The target is a DUF2175 domain-containing protein from Thermoplasmata.

Target sequence: MEYKCYICKKAFRSGEKFTFTKEGSVHLDCFVSDKRLKIEENKIEKLRTLSLILDYELTYLVELLNIKPEDDESKEITRQKIKELEKASGETTKMIYEL

Starting nanobody, numbered sequentially along the chain: QVKLEESGGGLVQAGGSLRLSCAASERTFDDGGMAWFRQAPGAEREFVAVILWIGGSKYYADSVKGRFTISRDNAKVTVYLQMNNLKREDTAVYFCAVSPSRRYPDEPSLYDYWGQGTQVTVSS

The predicted pose of the binder on its target:
């Protein structure tokens, strides 16, 4: 099972932060750096803010996978949170992509 | 609340082929994709293949690449696993599952719904 970053062409290592755009999977840092080179100066603060939000969302996703819930109710809580963060990070990614 | 029904398992000689089917009882293919996992006696559940609806991307475990093909019937809520050149180590109960994590589609704990499984036995 191997995703590759569409910018640097390298596979993702365990625990690395990555996201998805229309162009495929991409490292968080690659995505933000590439976007910063292409946007207008008046959008740099919005990019900075959204990039921090995305960084926090992806960090939380990585940490949620390390939870080892022991009963069915706790497993469902964790699964729902992961699904919510995948959706939220997808929305934040889209906002960055469209700057 | 989704019921998944696997079919197509059975006994087959090494080198043979089988086609597994997984049908959903309700309208559920909106949940990102569908996957096959397998479990041999005494082993943990192992990822086999996944198809993601967005982009149509397909991913396979290294042990089955080139031999197995996952596909979807666009007219039905059915996903297939075509298994060719079967080996004794492919013997397992095969399960279908829905609602993969897009990020970690090979992680069984992140799937919402599971079928009951269908036995595949490869003899030599």
């Amino acid at each position: 099972m191997e995703y590759k970053c569409y910018i640097c062409k390298k596979a993702f290592r365990s625990g690395e932060k990555f996201t998805f755009t229309k162009e495929g999977s991409v490292h968080l840092d690659c995505f933000v750096s590439d976007k910063r080179l292409k946007i207008e100066e008046n959008k740099i603060e919005k990019l900075r803010t959204l990039s921090l939000i995305l960084d926090y969302e992806l960090t939380y996703l990585v940490e949620l996978l390390n939870i080892k819930p022991e009963d069915d109710e706790s497993k469902e809580i964790t699964r729902q949170k992961i699904k919510e963060l995948e959706k939220a990070s997808g929305e934040t990614t889209k906002m960055i992509y469209e700057l | 609340q989704v019921k998944l029904e696997e079919s197509g398992g059975g006994l087959v000689q090494a080198g043979g082929s089988l086609r597994l089917s997984c049908a959903a009882s309700e309208r559920t293919f909106d949940d990102g994709g569908m996957a096959w996992f397998r479990q041999a006696p005494g082993a943990e559940r192992e990822f086999v293949a996944v198809i993601l609806w967005i982009g149509g991307s397909k991913y396979y475990a290294d042990s089955v690449k080139g031999r197995f093909t996952i596909s979807r019937d666009n007219a039905k809520v059915t996903v297939y696993l075509q298994m060719n050149n079967l080996k004794r180590e492919d013997t397992a109960v095969y399960f279908c599952a829905v609602s993969p994590s897009r990020r970690y589609p090979d992680e069984p704990s992140l799937y919402d719904y599971w079928g009951q499984g269908t036995q595949v036995t490869v003899s030599s």

All structures and outcomes below are computed predictions, and none has been checked by experiment.

The first candidate paired R102P with P105D in the nanobody's CDR3 loop and ranked lower than the starting design. Neither version could be placed reliably on the target, so contacts could not explain the difference. The start remained the working design.

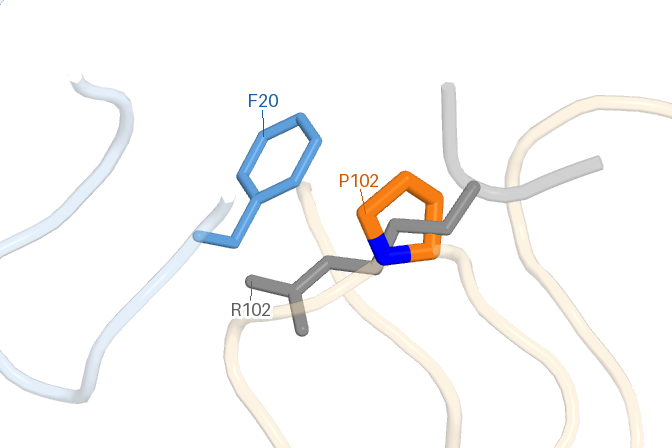
R102P near the target's F20, with the old side chain in gray, the new one in orange and target residues in blue. These views use one predicted model apiece and draw its polar contacts as dashes; the description keeps to bonds found in a majority of the models.

R103Y, also in CDR3, ranked higher and became the working design. The nanobody now took a defined position, with the tyrosine hydrogen bonding to the backbone of the target's F18 and resting against F18, F20, L61, L65 and E86. An aromatic ring probably suited this largely hydrophobic patch better than a charged arginine.

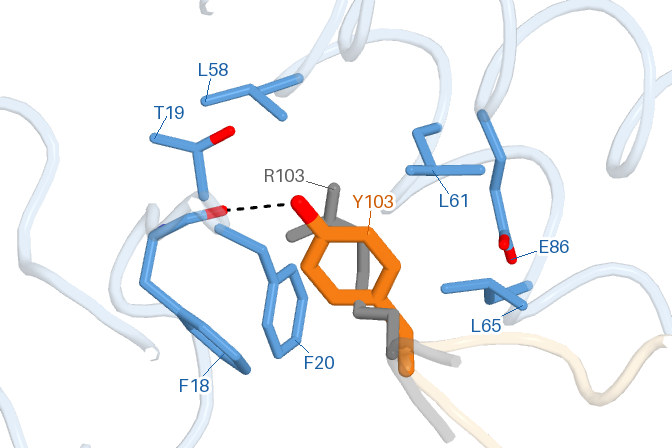
R103Y with the target's F18, F20, L61, L65 and E86.

The CDR3 edit L110K was predicted to be helpful and was kept. Leucine had lain against the target's R79, with a backbone hydrogen bond to K83, whereas lysine touched L65 and hydrogen bonded to N66. The whole nanobody shifted: its I54 left the target's F20, T21 and K22, and its P100 settled against R79 and I82. The gain may have owed as much to this rearrangement as to the lysine's own contacts.

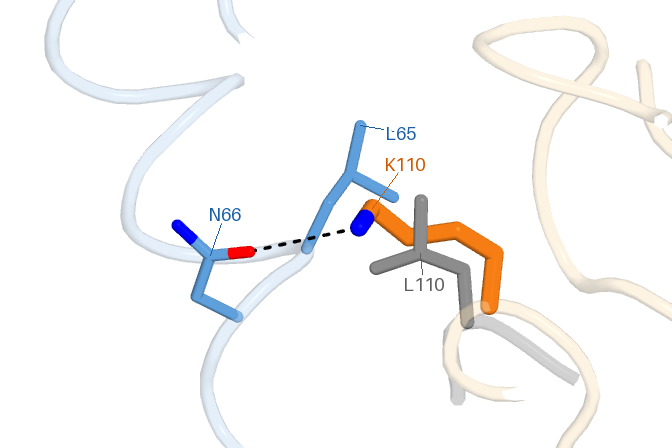
L110K with the target's L65 and N66, the old binder superimposed on the new pose.

Lengthening an acidic CDR3 side chain with D112E lowered the ranking. Aspartate had formed a salt bridge with the target's R79 and a backbone hydrogen bond to K75, but glutamate only leaned against K75. The charge was unchanged, which suggested that reach and geometry mattered. The edit was dropped.

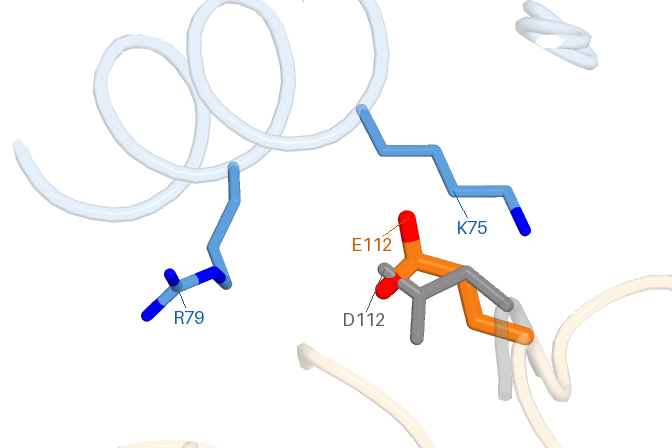
D112E with the target's K75 and R79.

P100F, in CDR3, also ranked below the working design. Proline had touched the target's R79 and I82, while phenylalanine kept only R79, and the nanobody's D112 lost its salt bridge. The larger ring may have unsettled the loop around it.

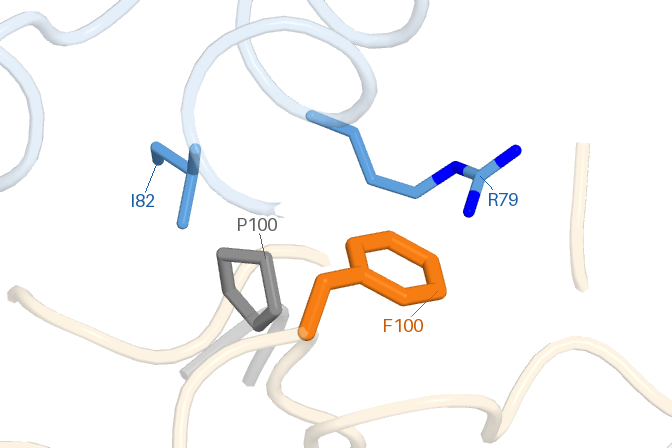
P100F with the target's R79 and I82.

Next door, S101H was predicted to be very harmful. Serine had simply hydrogen bonded to the target's E86. Histidine bonded to both E86 and R79 and also pressed against I82 and K83, but the nanobody moved, pulling its P100 away from R79 and I82. The extra contacts apparently did not make up for that displacement.

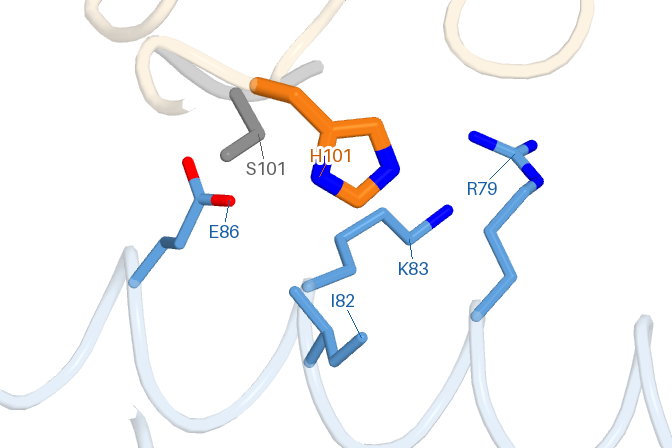
S101H with the target's R79, I82, K83 and E86, the old binder superimposed on the new pose.

The pair Y103R and Y104R ranked far lower. Y103 had occupied the target's hydrophobic patch, while Y104 had lain along S14, G15, F18 and L65 and hydrogen bonded to the backbone of E16. With arginines in their place, no dependable binding position emerged. This fitted the earlier benefit of Y103, though Y104's share could not be separated.

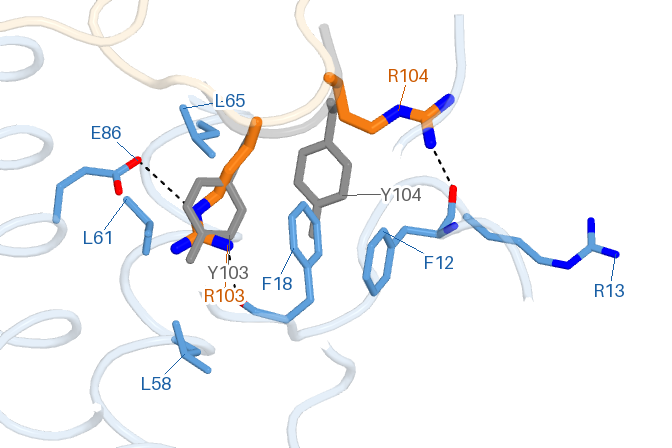
Y103R and Y104R with target residues including R13, F18, L61, L65 and E86.

Combining W53A in CDR2 with P105V in CDR3 raised the ranking, and both were carried forward. Position 53 had no consistent target contact before or after, and valine touched the target's Y3 just as proline had. Elsewhere, the nanobody's D31 traded an unfavorable proximity to the target's E86 for a salt bridge with R79 and contact with K83, although its K110 lost the bond to N66. Better charge pairing may have helped, but neither edit could be credited alone.

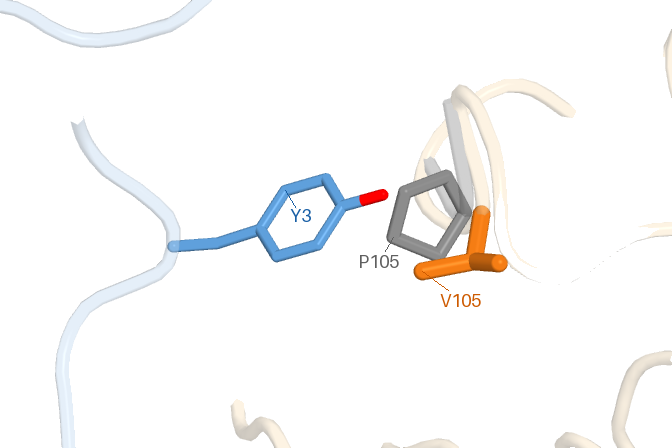
P105V with the target's Y3.

A candidate carrying P100F and Y113L, both in CDR3, ranked far below this new working design. Phenylalanine added the target's K83 to proline's contacts, but leucine gave up the tyrosine's hydrogen bond to D72 and its contact with K75. The nanobody shifted, and its D30 and D31 lost their salt bridges to K83 and R79. Either edit could have contributed.

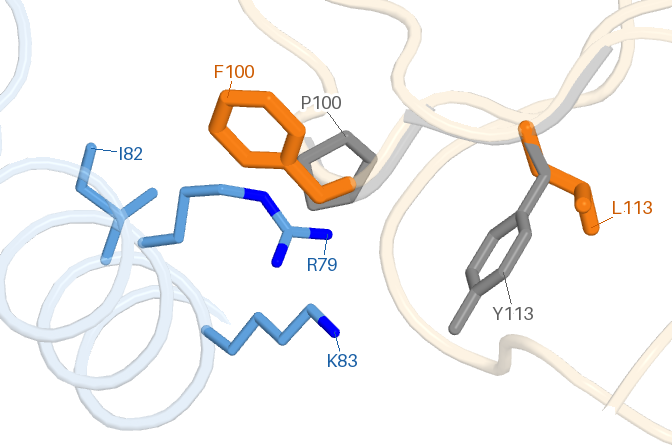
P100F and Y113L with the target's R79, I82 and K83, the old binder superimposed on the new pose.

P100F alone, now on the design containing A53 and V105, was predicted to be strongly harmful. It again kept the target's R79 and lost I82, while the nanobody's S101 and Y104 came away from L65 and V62, respectively. Phenylalanine thus did damage without any edit at 113.

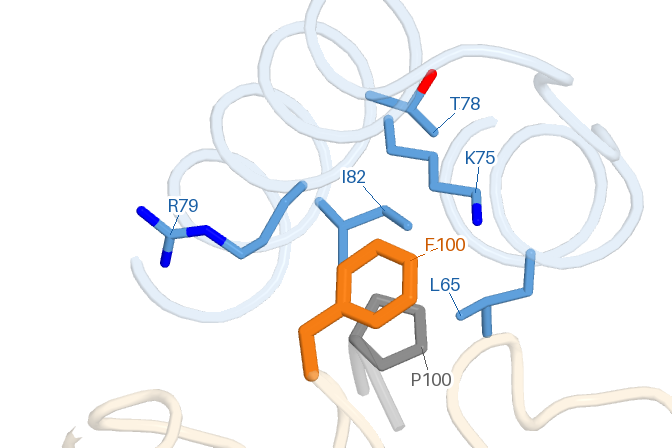
P100F with target residues including L65, K75, R79 and I82.

With S99A, in CDR3, the ranking fell a long way. Serine's backbone hydrogen bond to the target's R79 disappeared, as did the bond between the nanobody's S101 and the target's E86. Alanine has the same backbone, so the effect was presumably indirect, with the serine hydroxyl perhaps helping to hold the loop's shape.

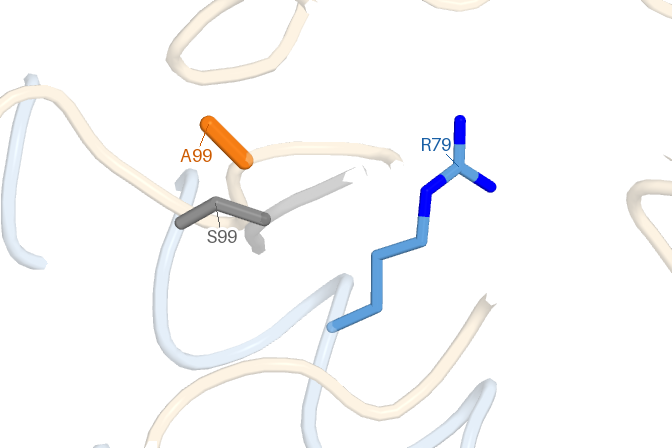
S99A with the target's R79.

Y103T ranked much lower. Tyrosine had reached the target's F18, F20, L58, L61 and E86, whereas threonine touched only F18 and made no hydrogen bond to its backbone. Threonine has a hydroxyl too, but it seemed too short to fill the site.

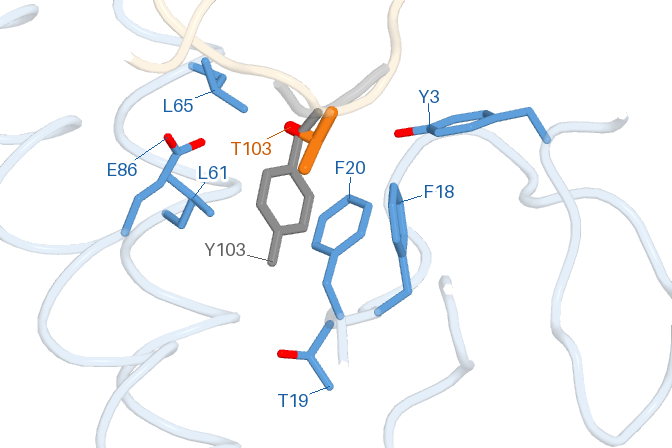
Y103T with target residues including F18, F20, L61 and E86.

P100W was predicted to be harmful. Tryptophan retained proline's contacts with the target's R79 and I82 and added K83, but the nanobody changed position and lost the salt bridges from its D30 and D31. Accommodating the bulky ring appeared to cost more than it returned.

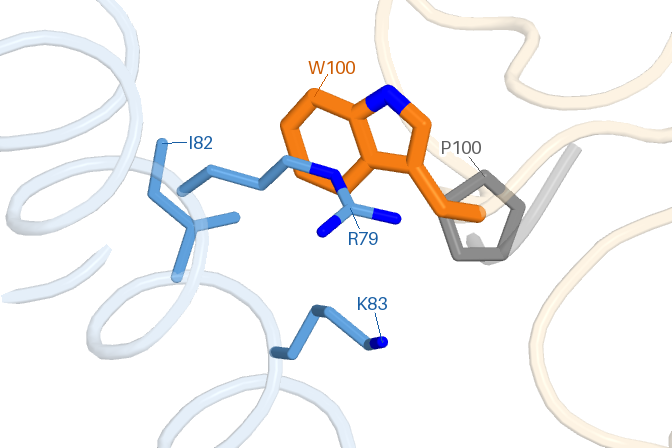
P100W with the target's R79, I82 and K83, the old binder superimposed on the new pose.

Together, R27Y in CDR1 and Y113F in CDR3 ranked far lower. Arginine had formed a salt bridge with the target's E76, while its replacement only grazed R79. Phenylalanine at 113 stayed against K75 but lacked the hydroxyl to bond with D72. Both edits removed polar interactions, so the blame could not be divided.

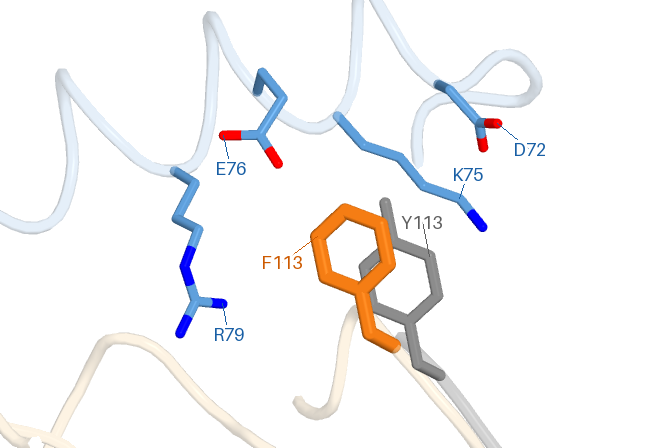
Y113F with the target's D72, K75, E76 and R79.

Removing a charge with D112N was predicted to be very harmful. The salt bridge to the target's R79 and the backbone bond to K75 gave way to glancing contacts with I67, P69 and K75, and the nanobody's Y113 lost its bond to D72. Taken with D112E, this suggested that both aspartate's charge and its length counted.

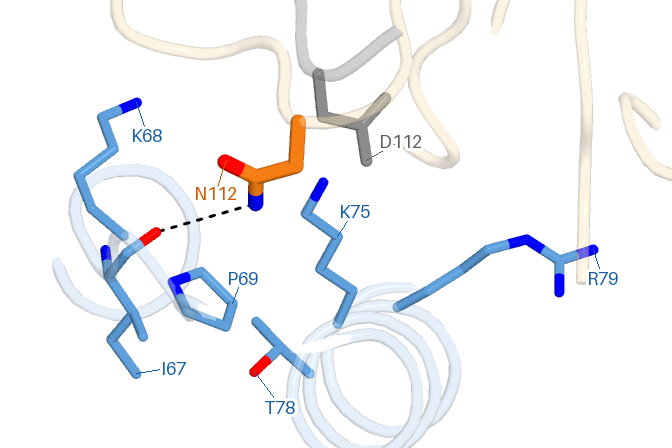
D112N with target residues including I67, P69, K75 and R79.

Y113N also landed far below the working design. Asparagine merely brushed the target's K75 and R79 and did not replace the hydrogen bond to D72. Like the earlier leucine and phenylalanine, it could not offer tyrosine's combination of a ring beside K75 and a hydroxyl reaching D72, a plausible reason for the drop.

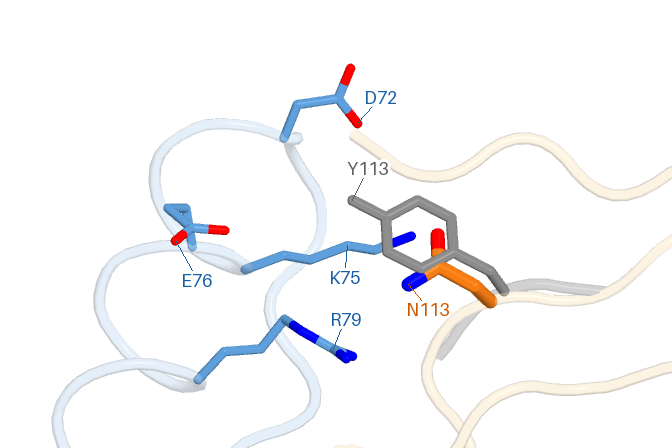
Y113N with the target's D72, K75, E76 and R79.

R102F brought a large fall in ranking. Phenylalanine preserved the backbone hydrogen bonds to the target's Y3 and E86, stayed against F20 and added F18, but it could not form arginine's salt bridge with E86. The nanobody's Y103 also slid off F20 and E86. Even beside aromatic target residues, a positive charge seemed more useful here.

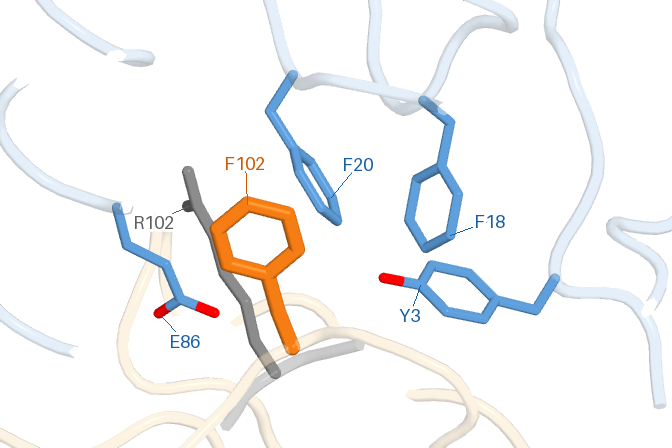
R102F with the target's Y3, F18, F20 and E86.

P100L ranked far lower. Where proline had nestled against the target's R79 and I82, leucine left the nanobody without a reliable placement. Along with the phenylalanine and tryptophan results, this pointed to a need for proline's compactness, its backbone rigidity, or both.

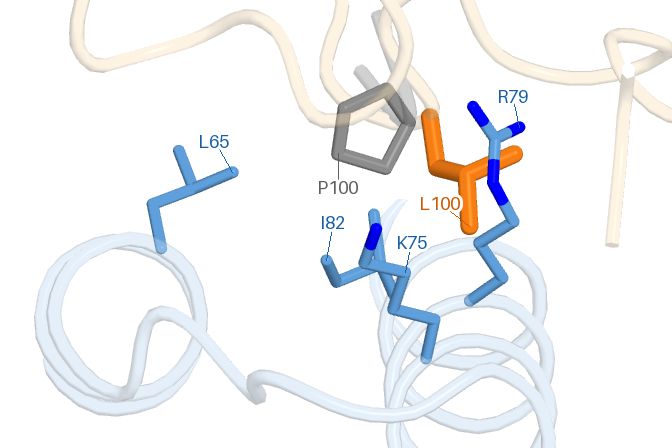
P100L with the target's L65, K75, R79 and I82, the variant superimposed on the earlier design's pose.

The best design carried W53A, R103Y, P105V and L110K. It ranked far above the start, with moderate confidence in its predicted interface.

Final sequence: QVKLEESGGGLVQAGGSLRLSCAASERTFDDGGMAWFRQAPGAEREFVAVILAIGGSKYYADSVKGRFTISRDNAKVTVYLQMNNLKREDTAVYFCAVSPSRYYVDEPSKYDYWGQGTQVTVSS

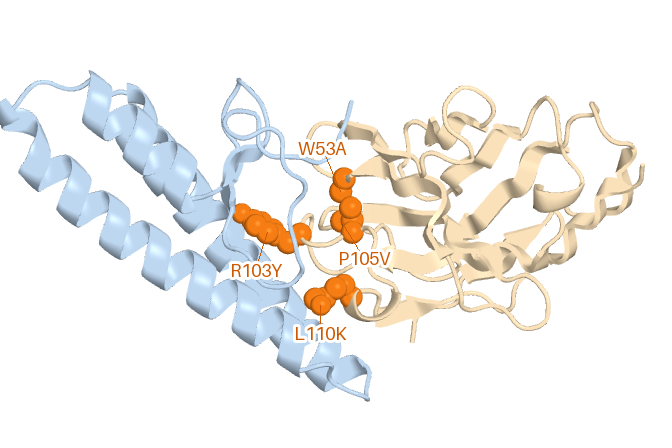
The final complex, with the target in pale blue, the nanobody in pale orange and side chains that differ from the start as orange spheres.

Against this target, the predictions favor a binder whose CDR3 covers a hydrophobic patch and pairs with the charges around it. Tyrosine at binder position 103 filled the patch around the target's F18, F20, L58 and L61 while bonding to the F18 backbone, and Y104 extended the coverage to V62 and L65. Arginine at 102 paired with the target's E86, a short aspartate at 112 met R79, and tyrosine at 113 reached D72 and K75. In CDR1, R27, D30 and D31 complemented the target's E76, K83 and R79, though none was edited alone. Lysine was preferred to leucine at 110, even though its bond to N66 did not persist, and A53 and V105 were supported only as a pair.

The predictions also favor leaving the binder's compact S99, P100 and S101 intact beside the target helix bearing R79, I82 and E86. They argue against adding bulk at 100 or 101, removing the hydroxyl at 99, shortening the tyrosines at 103 or 113, neutralizing 102 or 112, and lengthening 112. Larger side chains sometimes touched more of the target and still ranked lower, apparently because they disturbed the rest of the interface.